The target is a cupin type-2 domain-containing protein from Cloacibacillus porcorum; cupins are known for their compact β-barrel fold.

Target sequence: MKYFYHEDEVDSWRDYTGIPEIFAEDKGRFKVLSDPDSPDLFFGIYELDPGEKHVLHHHKDAAEWYYFIEGTALVRVDDQEQQCGPGTAIYMPVNAKHSIYNNGDKTIRVFWGYNKLRTYDSFVWDDEKVAKIWERVKPKGDKLAGQE

The binder is an antibody Fv, made of a heavy-chain variable domain (HC) and a light-chain variable domain (LC).

Starting binder sequence: VH: DVQLQESGPSLVKPSQTLSLTCSVTGDTSKYYAWSWIRKFPGNRLEYMGYVYDDGSTYYNPSLKSRISITRDTSKNQYYLDLNSVTTEDTATYYCANHNLDYWGQGTLVTVSA VL: DIVLTQSPATLSVTPGNSVSLSCRASQSVQSFLHWYQQKSHESPRLLIKAASESVSGIPSRFSGSGSGTDFTLSINSVETEDFGMYFCQQNLITPYTFGGGTKLEIK

The predicted pose of the binder on its target:
Amino acid sequence: MKYFYHEDEVDSWRDYTGIPEIFAEDKGRFKVLSDPDSPDLFFGIYELDPGEKHVLHHHKDAAEWYYFIEGTALVRVDDQEQQCGPGTAIYMPVNAKHSIYNNGDKTIRVFWGYNKLRTYDSFVWDDEKVAKIWERVKPKGDKLAGQE
Amino acid sequence: DVQLQESGPSLVKPSQTLSLTCSVTGDTSKYYAWSWIRKFPGNRLEYMGYVYDDGSTYYNPSLKSRISITRDTSKNQYYLDLNSVTTEDTATYYCANHNLDYWGQGTLVTVSA
Amino acid sequence: DIVLTQSPATLSVTPGNSVSLSCRASQSVQSFLHWYQQKSHESPRLLIKAASESVSGIPSRFSGSGSGTDFTLSINSVETEDFGMYFCQQNLITPYTFGGGTKLEIK
Repeated sequence: MKYFYHEDEVDSWRDYTGIPEIFAEDKGRFKVLSDPDSPDLFFGIYELDPGEKHVLHHHKDAAEWYYFIEGTALVRVDDQEQQCGPGTAIYMPVNAKHSIYNNGDKTIRVFWGYNKLRTYDSFVWDDEKVAKIWERVKPKGDKLAGQE
Repeated sequence: DVQLQESGPSLVKPSQTLSLTCSVTGDTSKYYAWSWIRKFPGNRLEYMGYVYDDGSTYYNPSLKSRISITRDTSKNQYYLDLNSVTTEDTATYYCANHNLDYWGQGTLVTVSA
Repeated sequence: DIVLTQSPATLSVTPGNSVSLSCRASQSVQSFLHWYQQKSHESPRLLIKAASESVSGIPSRFSGSGSGTDFTLSINSVETEDFGMYFCQQNLITPYTFGGGTKLEIK
């Protein structure tokens, strides 16, 4: 098990699914800074460029957090919405619907994580357009982009 | 850059529905949501609500039961409906992008018998 | 709702002099406070975003400062084209709100 990570040691950014049709509608990139085989926590750095969005979704079996390092974005969690900037922490319980929309003029940087190893099955799209695409293109495998 | 223009009637009778259209031209690819704002006589501005490109909306609670904001994505048009108007709804109505960077020219709507 | 209180309500100034306009929020809006100018028969124009960030196409004589609850718009060397209404606006949380405005007029 590897305990110490630096984001510069991760050679490339990854999109969320690795699927071009999904990336056309759901933007953002991340680096994983936790052990890919961790039973407990899965976390890293997330970036989203100006004008891009991580569309509405939820996780069936994991709670999630964000902590904003840089930039500002509009974050929705269930029925609530707030502008978020550096120093803001957000907690998404299991099944909480959430999205990020970068309405600023610079890339946001966010420390994110889950309290569980995520899989394709734990991720549920709540954006109607993306959900339809996903049902057509989703892989049968268990691992998401960012796992070895 | 985008340009916005409001259109609709300038006179509405009490108890009727005020209906306005915001037409957007230019490059809309960077913009995610569109807003309606009104300015009352006496220079008071009120944020009315918005609609996202995914169809979700927010309405100011002061207007919640009376307001509807919808979108036609194929036309780049955004619609405001305000039901059961009174003379207190007399104002200049503006549409804008969500960040309020770009505003329409505004349209005066008078509510009078 | 977050109340934004602007002062003074009216500010008379001779062109060439400098002025400062105040906006006070009823609770912290962090840096999510924006400044607008509105001249007669025109729509509002964004001057300063996020308390102090410059906006493309806005003269450098306009500047903003503050955070939390207390914000200032400064105009160095007022020009005749600057007369009109000035509004602050917060977009931290809904409903987004505007201040009551400051009228800048010729002395």

Residues were numbered sequentially along each chain shown, not by an antibody scheme. The structures came from modelling, and so did every verdict on binding; nothing here was measured.

The site was a largely polar, charged strand surface with loops at its edge. In the starting model, HC Tyr32 packed on target Tyr101, while HC Tyr50 and Tyr52 hydrogen-bonded to target Glu81. HC Asn99 bonded to target Asn103. On the light-chain side, Phe32 covered target Thr72, Gln83 and Cys84, Leu92 and Ile93 lay on target Gln82, and Lys49 formed a salt bridge with target Asp105. This design was the first parent.

The first step joined LC p.Phe32Tyr + LC p.Tyr96Leu, in CDR-L1 and CDR-L3, and was predicted to be strongly deleterious. In the parent, Phe32 packed on target Thr72, Gln83 and Cys84, whereas Tyr96 made only marginal contact with target Leu74. The model of the double mutant was too uncertain for its new contacts to be read. The hydroxyl added at position 32 may have suited that packed spot poorly, but the pair was not separated. The parent was unchanged.

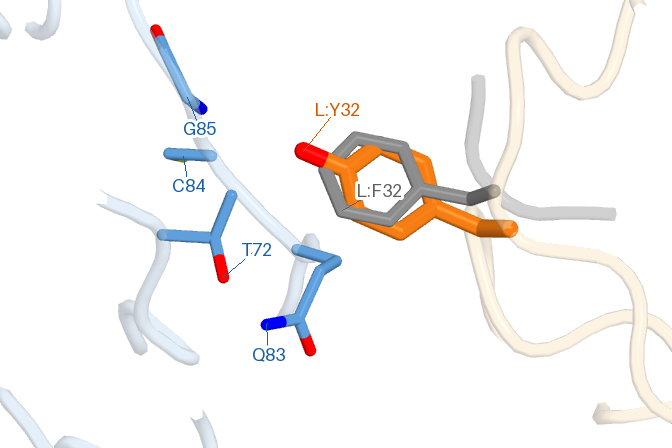
Close-up of LC p.Phe32Tyr with target Thr72, Gln83, Cys84 and Gly85; the old side chain is gray, the new one orange and the target's residues blue. Only one of the repeated predictions is pictured each time, with dashes for its possible hydrogen bonds; the description keeps to bonds found in a majority of the models.

The second step tested LC p.Phe32Trp alone at the same CDR-L1 position. It scored far below the parent and was dropped. Tryptophan is aromatic like phenylalanine but considerably larger, so a likely reason is that the space over target Thr72, Gln83 and Cys84 was too small for it. No dependable placement emerged to confirm this.

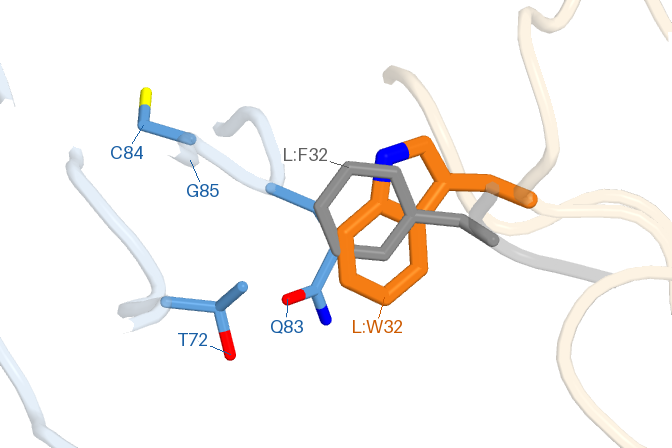
Close-up of LC p.Phe32Trp with target Thr72, Gln83, Cys84 and Gly85.

Next came HC p.Asp53Lys + HC p.Asn99Asp, in CDR-H2 and CDR-H3, which was predicted to impair binding severely. Asp53 had no lasting contact with the target, but Asn99 packed on target Asn103 and hydrogen-bonded to both its side chain and its backbone. Aspartate is close to asparagine in size but carries a negative charge, which may have disturbed that polar pairing. With the charge at position 53 reversed as well, the blame could not be assigned, and the parent stayed as it was.

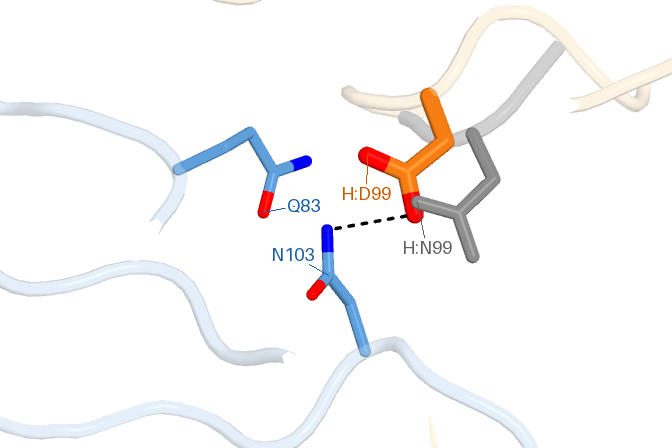
Close-up of HC p.Asn99Asp with target Gln83 and Asn103.

The fourth step paired HC p.Tyr32Arg + LC p.Leu92Gly, and it too scored far below the parent. HC Tyr32, in CDR-H1, had packed its ring on target Tyr101. LC Leu92, in CDR-L3, had packed on target Gln82 and paired backbone to backbone with target Gln83. Arginine gave up an aromatic ring and glycine an entire side chain, so lost packing is a reasonable inference, though the two effects cannot be told apart. Neither substitution was kept.

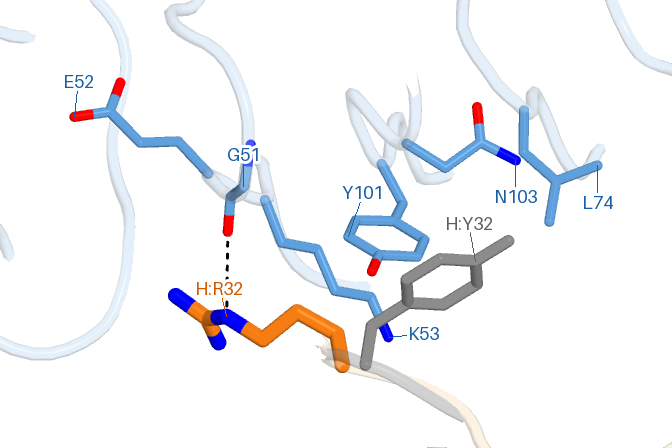
Close-up of HC p.Tyr32Arg with target Gly51, Glu52, Lys53, Leu74, Tyr101 and Asn103.

LC p.Ile93Pro was then tried by itself in CDR-L3, and the prediction was strongly deleterious. Ile93 had packed on target Gln82. Proline is smaller and its ring stiffens the backbone, which may have upset the loop, but the modelled pose was too unreliable to show it. Isoleucine was retained.

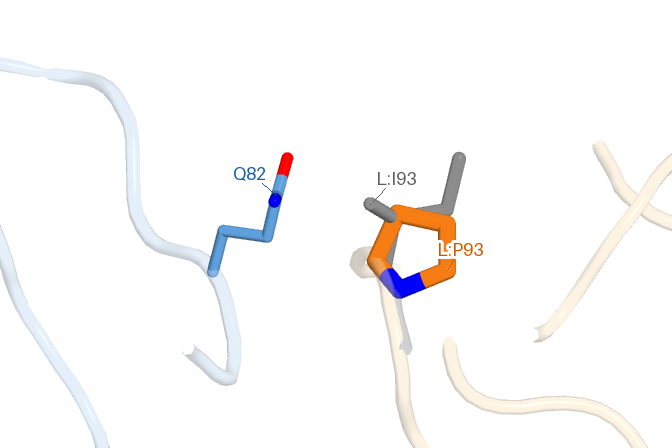
Close-up of LC p.Ile93Pro with target Gln82.

The sixth step, HC p.Tyr50Thr in CDR-H2, was predicted to be deleterious, by a clear margin though not an extreme one. Tyr50 had hydrogen-bonded to target Glu81, and the threonine made no stable contact. Threonine also has a hydroxyl, but on a much shorter side chain, so it probably could not reach. LC Thr94 gained packing on the same glutamate, evidently too little to compensate. Tyr50 stayed in the parent.

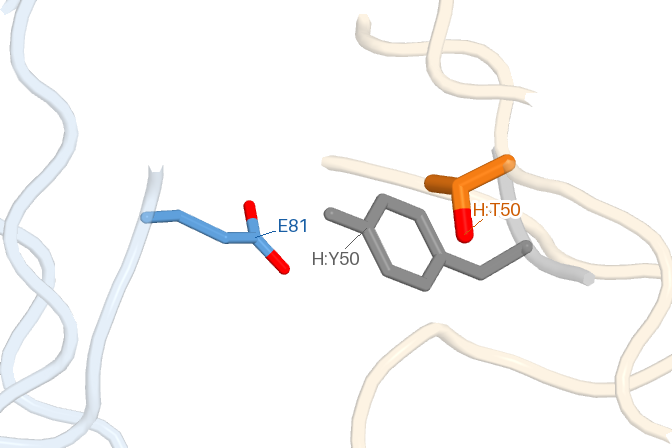
Close-up of HC p.Tyr50Thr with target Glu81.

HC p.Tyr32Phe + HC p.Asn99His followed, and the pair scored far below the parent. Before the change, Tyr32 packed on target Tyr101 and Asn99 held target Asn103 through hydrogen bonds and packing. Phenylalanine keeps the aromatic ring, whereas histidine replaces a small amide with a bulkier ring, so the change at 99 looks the more disruptive. That remains an inference, since the pair was not split and its contacts could not be resolved. The parent was still the starting design.

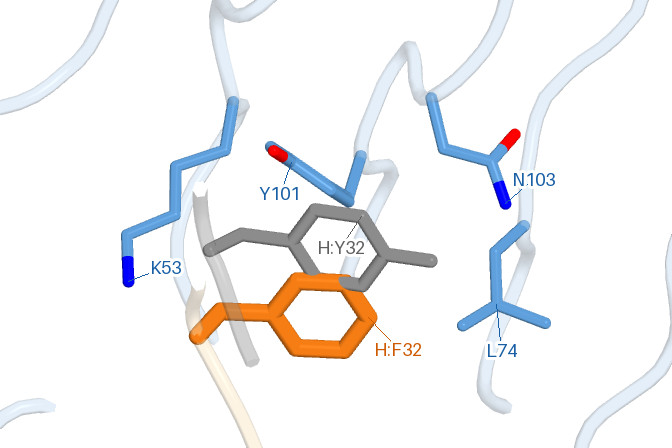
Close-up of HC p.Tyr32Phe with target Lys53, Leu74, Tyr101 and Asn103.

The eighth step, LC p.Leu92Tyr in CDR-L3, was predicted to be beneficial and became the new parent. Tyrosine preserved the packing on target Gln82 and the backbone pairing with target Gln83, and added a hydrogen bond to Gln82. A side chain both broad and polar plausibly suits a glutamine better than a purely greasy one. The gain came despite the loss of two contacts elsewhere: the bond from HC Asn99 to the backbone of target Asn103, and the salt bridge between LC Lys49 and target Asp105.

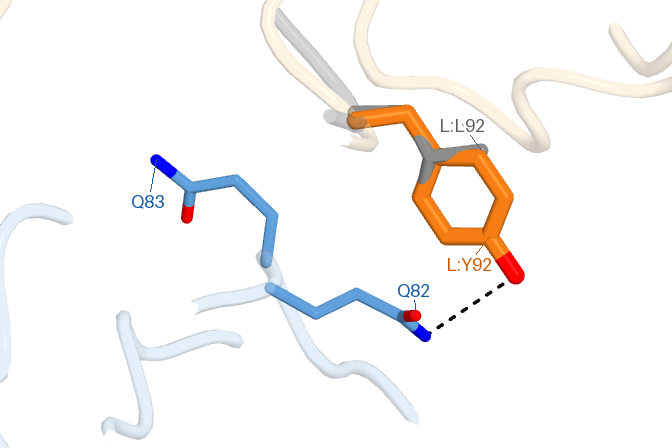
Close-up of LC p.Leu92Tyr with target Gln82 and Gln83.

On that parent, HC p.Ser56Trp + HC p.Asn99His + LC p.Phe32Tyr was predicted to impair binding badly. Ser56, in CDR-H2, had hydrogen-bonded to target Arg76; Asn99 had bonded to and packed on target Asn103; LC Phe32 had packed on target Thr72, Gln83 and Cys84. Tryptophan in place of a small serine may have been too bulky, but three changes came at once and the model settled on no trustworthy arrangement. None was carried forward.

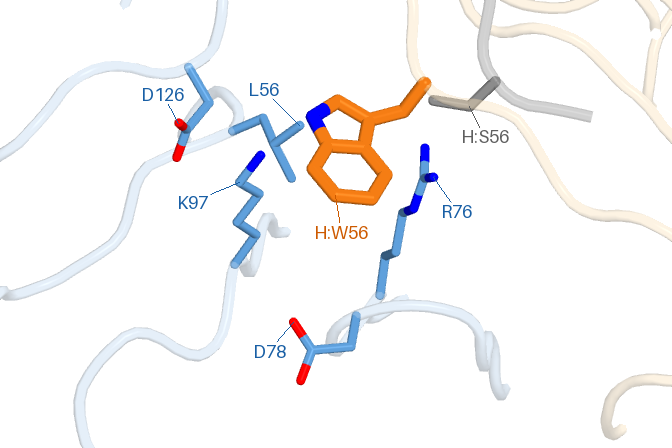
Close-up of HC p.Ser56Trp with target Leu56, Arg76, Asp78, Lys97 and Asp126.

The tenth step combined HC p.Tyr52Arg + LC p.Thr94Pro, in CDR-H2 and CDR-L3. It scored above the parent, and both substitutions were kept. Tyr52 had packed on target Arg76 and hydrogen-bonded to target Glu81; Arg52 formed a salt bridge with Glu81, at the price of sitting near the like-charged Arg76. Opposite charges meeting at Glu81 may explain the benefit. LC residue 94 touched Glu81 only lightly before and after. HC Asp53 gained a salt bridge with target Lys53, and the Asn99 and Lys49 contacts lost earlier returned. Against that, HC Tyr50 lost its packing on Glu81, HC His98 its hydrogen bond to Glu81, and LC Asn91 its packing on target Gln83. The pair shares the credit.

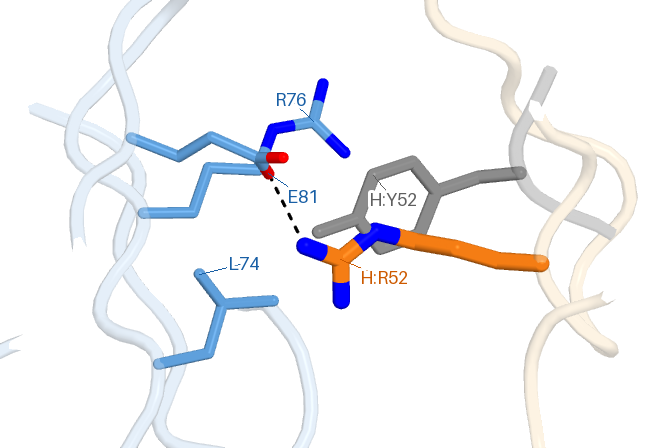
Close-up of HC p.Tyr52Arg with target Leu74, Arg76 and Glu81.

Then HC p.Tyr32Phe + HC p.His98Phe + LC p.Ile93Ser was tested, predicted to improve binding, and adopted as the parent. Phe32 still packed on target Tyr101, so the hydroxyl was not needed for that contact. In CDR-H3, His98 had made only slight contact with target Leu74 and Asn103, while Phe98 packed on Leu74, a sensible match of two hydrophobic side chains. LC Ser93 gave up packing on target Gln82 for a faint contact with Glu81. HC Tyr50 again packed on Glu81, and LC Tyr96 gained a hydrogen bond to it. No single substitution can claim the improvement.

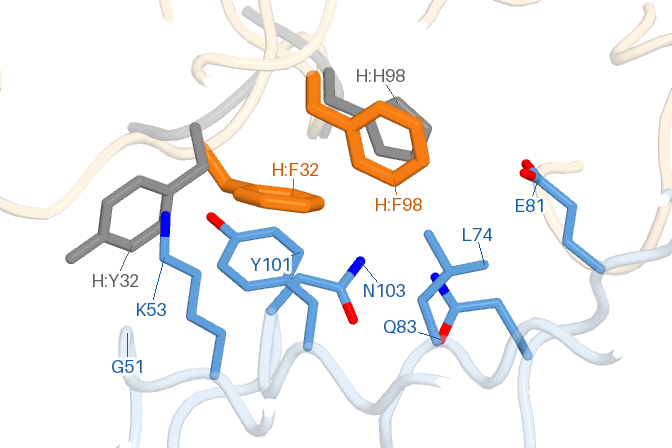
Close-up of HC p.Tyr32Phe and HC p.His98Phe with target Gly51, Lys53, Leu74, Glu81, Gln83, Tyr101 and Asn103.

HC p.Lys30Arg + LC p.Ser31Ile + LC p.Tyr92Leu was predicted to be neutral, and the parent was left alone. The backbone of HC residue 30 hydrogen-bonded to target Tyr101 with either side chain. LC Ile31 only grazed target Thr72. Leu92 lost the hydrogen bond to target Gln82 but kept the packing there and the backbone pairing with Gln83, and those surviving contacts may be why little changed.

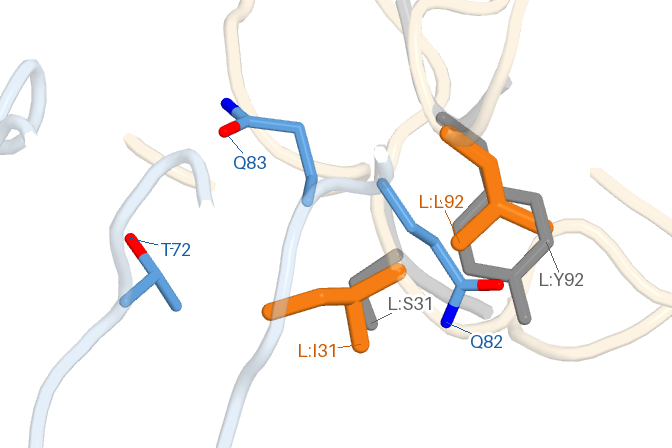
Close-up of LC p.Tyr92Leu and LC p.Ser31Ile with target Thr72, Gln82 and Gln83.

The following step, HC p.Phe32Ile + LC p.Asn91Gln + LC p.Tyr96Leu, scored far below the parent and was rejected. Ile32 still packed on target Tyr101 and even added a backbone hydrogen bond to it, but it was no longer aromatic. LC Gln91, like Asn91, made only weak contact. Leu96, lacking a polar group, lost the hydrogen bond to target Glu81, a plausible contributor. HC Tyr50 also lost its packing on Glu81, and LC Phe32 its packing on Cys84.

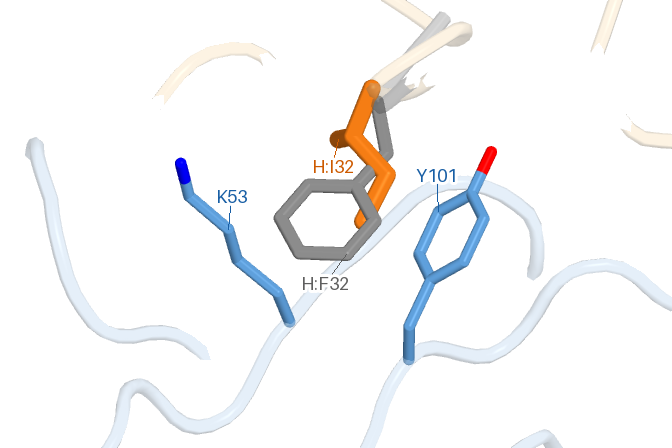
Close-up of HC p.Phe32Ile with target Lys53 and Tyr101.

HC p.Phe98Asn, made alone in CDR-H3, was predicted to be strongly deleterious, so Phe98 stayed. The phenylalanine had packed on target Leu74; the asparagine only brushed target Tyr101 and Asn103. A small polar side chain is a poor partner for leucine, which probably accounts for much of the loss.

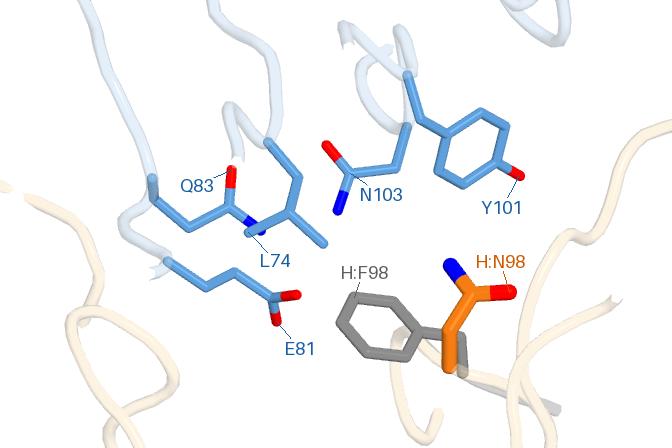
Close-up of HC p.Phe98Asn with target Leu74, Glu81, Gln83, Tyr101 and Asn103.

That was the last step. The best design overall was the parent from the eleventh, carrying HC p.Tyr32Phe + HC p.Tyr52Arg + HC p.His98Phe + LC p.Leu92Tyr + LC p.Ile93Ser + LC p.Thr94Pro. It was predicted to bind far better than the starting design, with a confidently modelled interface.

Final binder sequence: VH: DVQLQESGPSLVKPSQTLSLTCSVTGDTSKYFAWSWIRKFPGNRLEYMGYVRDDGSTYYNPSLKSRISITRDTSKNQYYLDLNSVTTEDTATYYCANFNLDYWGQGTLVTVSA VL: DIVLTQSPATLSVTPGNSVSLSCRASQSVQSFLHWYQQKSHESPRLLIKAASESVSGIPSRFSGSGSGTDFTLSINSVETEDFGMYFCQQNYSPPYTFGGGTKLEIK

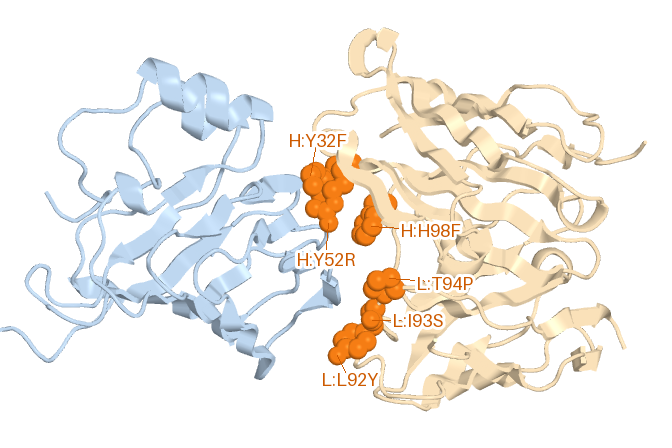
The whole final complex, with the target pale blue, the binder pale orange and the side chains that differ from the start shown as orange spheres.

Overall, the predictions favored a binder that met target Glu81 with polar or positive groups and covered the neighboring Tyr101, Leu74 and Gln83 with aromatic rings. At HC 50, tyrosine was preferred to the shorter threonine. At HC 52, arginine was favored, though only tested alongside LC Pro94. HC 98 called for phenylalanine against Leu74, with asparagine clearly disfavored. HC 32 accepted tyrosine or phenylalanine, while arginine and isoleucine appeared only in losing combinations. HC 99 was best left as asparagine: aspartate and histidine failed each time, though never tested alone.

On the light chain, position 32 favored phenylalanine; tryptophan failed alone and tyrosine failed in combinations. Tyrosine at 92 helped at first, yet leucine later did about as well within a triple change, so its advantage may depend on context. Position 93 tolerated serine in a winning combination but not proline alone, and Tyr96 was best kept, since leucine there appeared only in losing sets. What to avoid, then, was oversized rings at LC 32, short side chains at HC 50 and small polar ones at HC 98. LC Glu53 near target Asp105 and HC Asp54 near target Asp127 remained like-charge pairs that no step examined.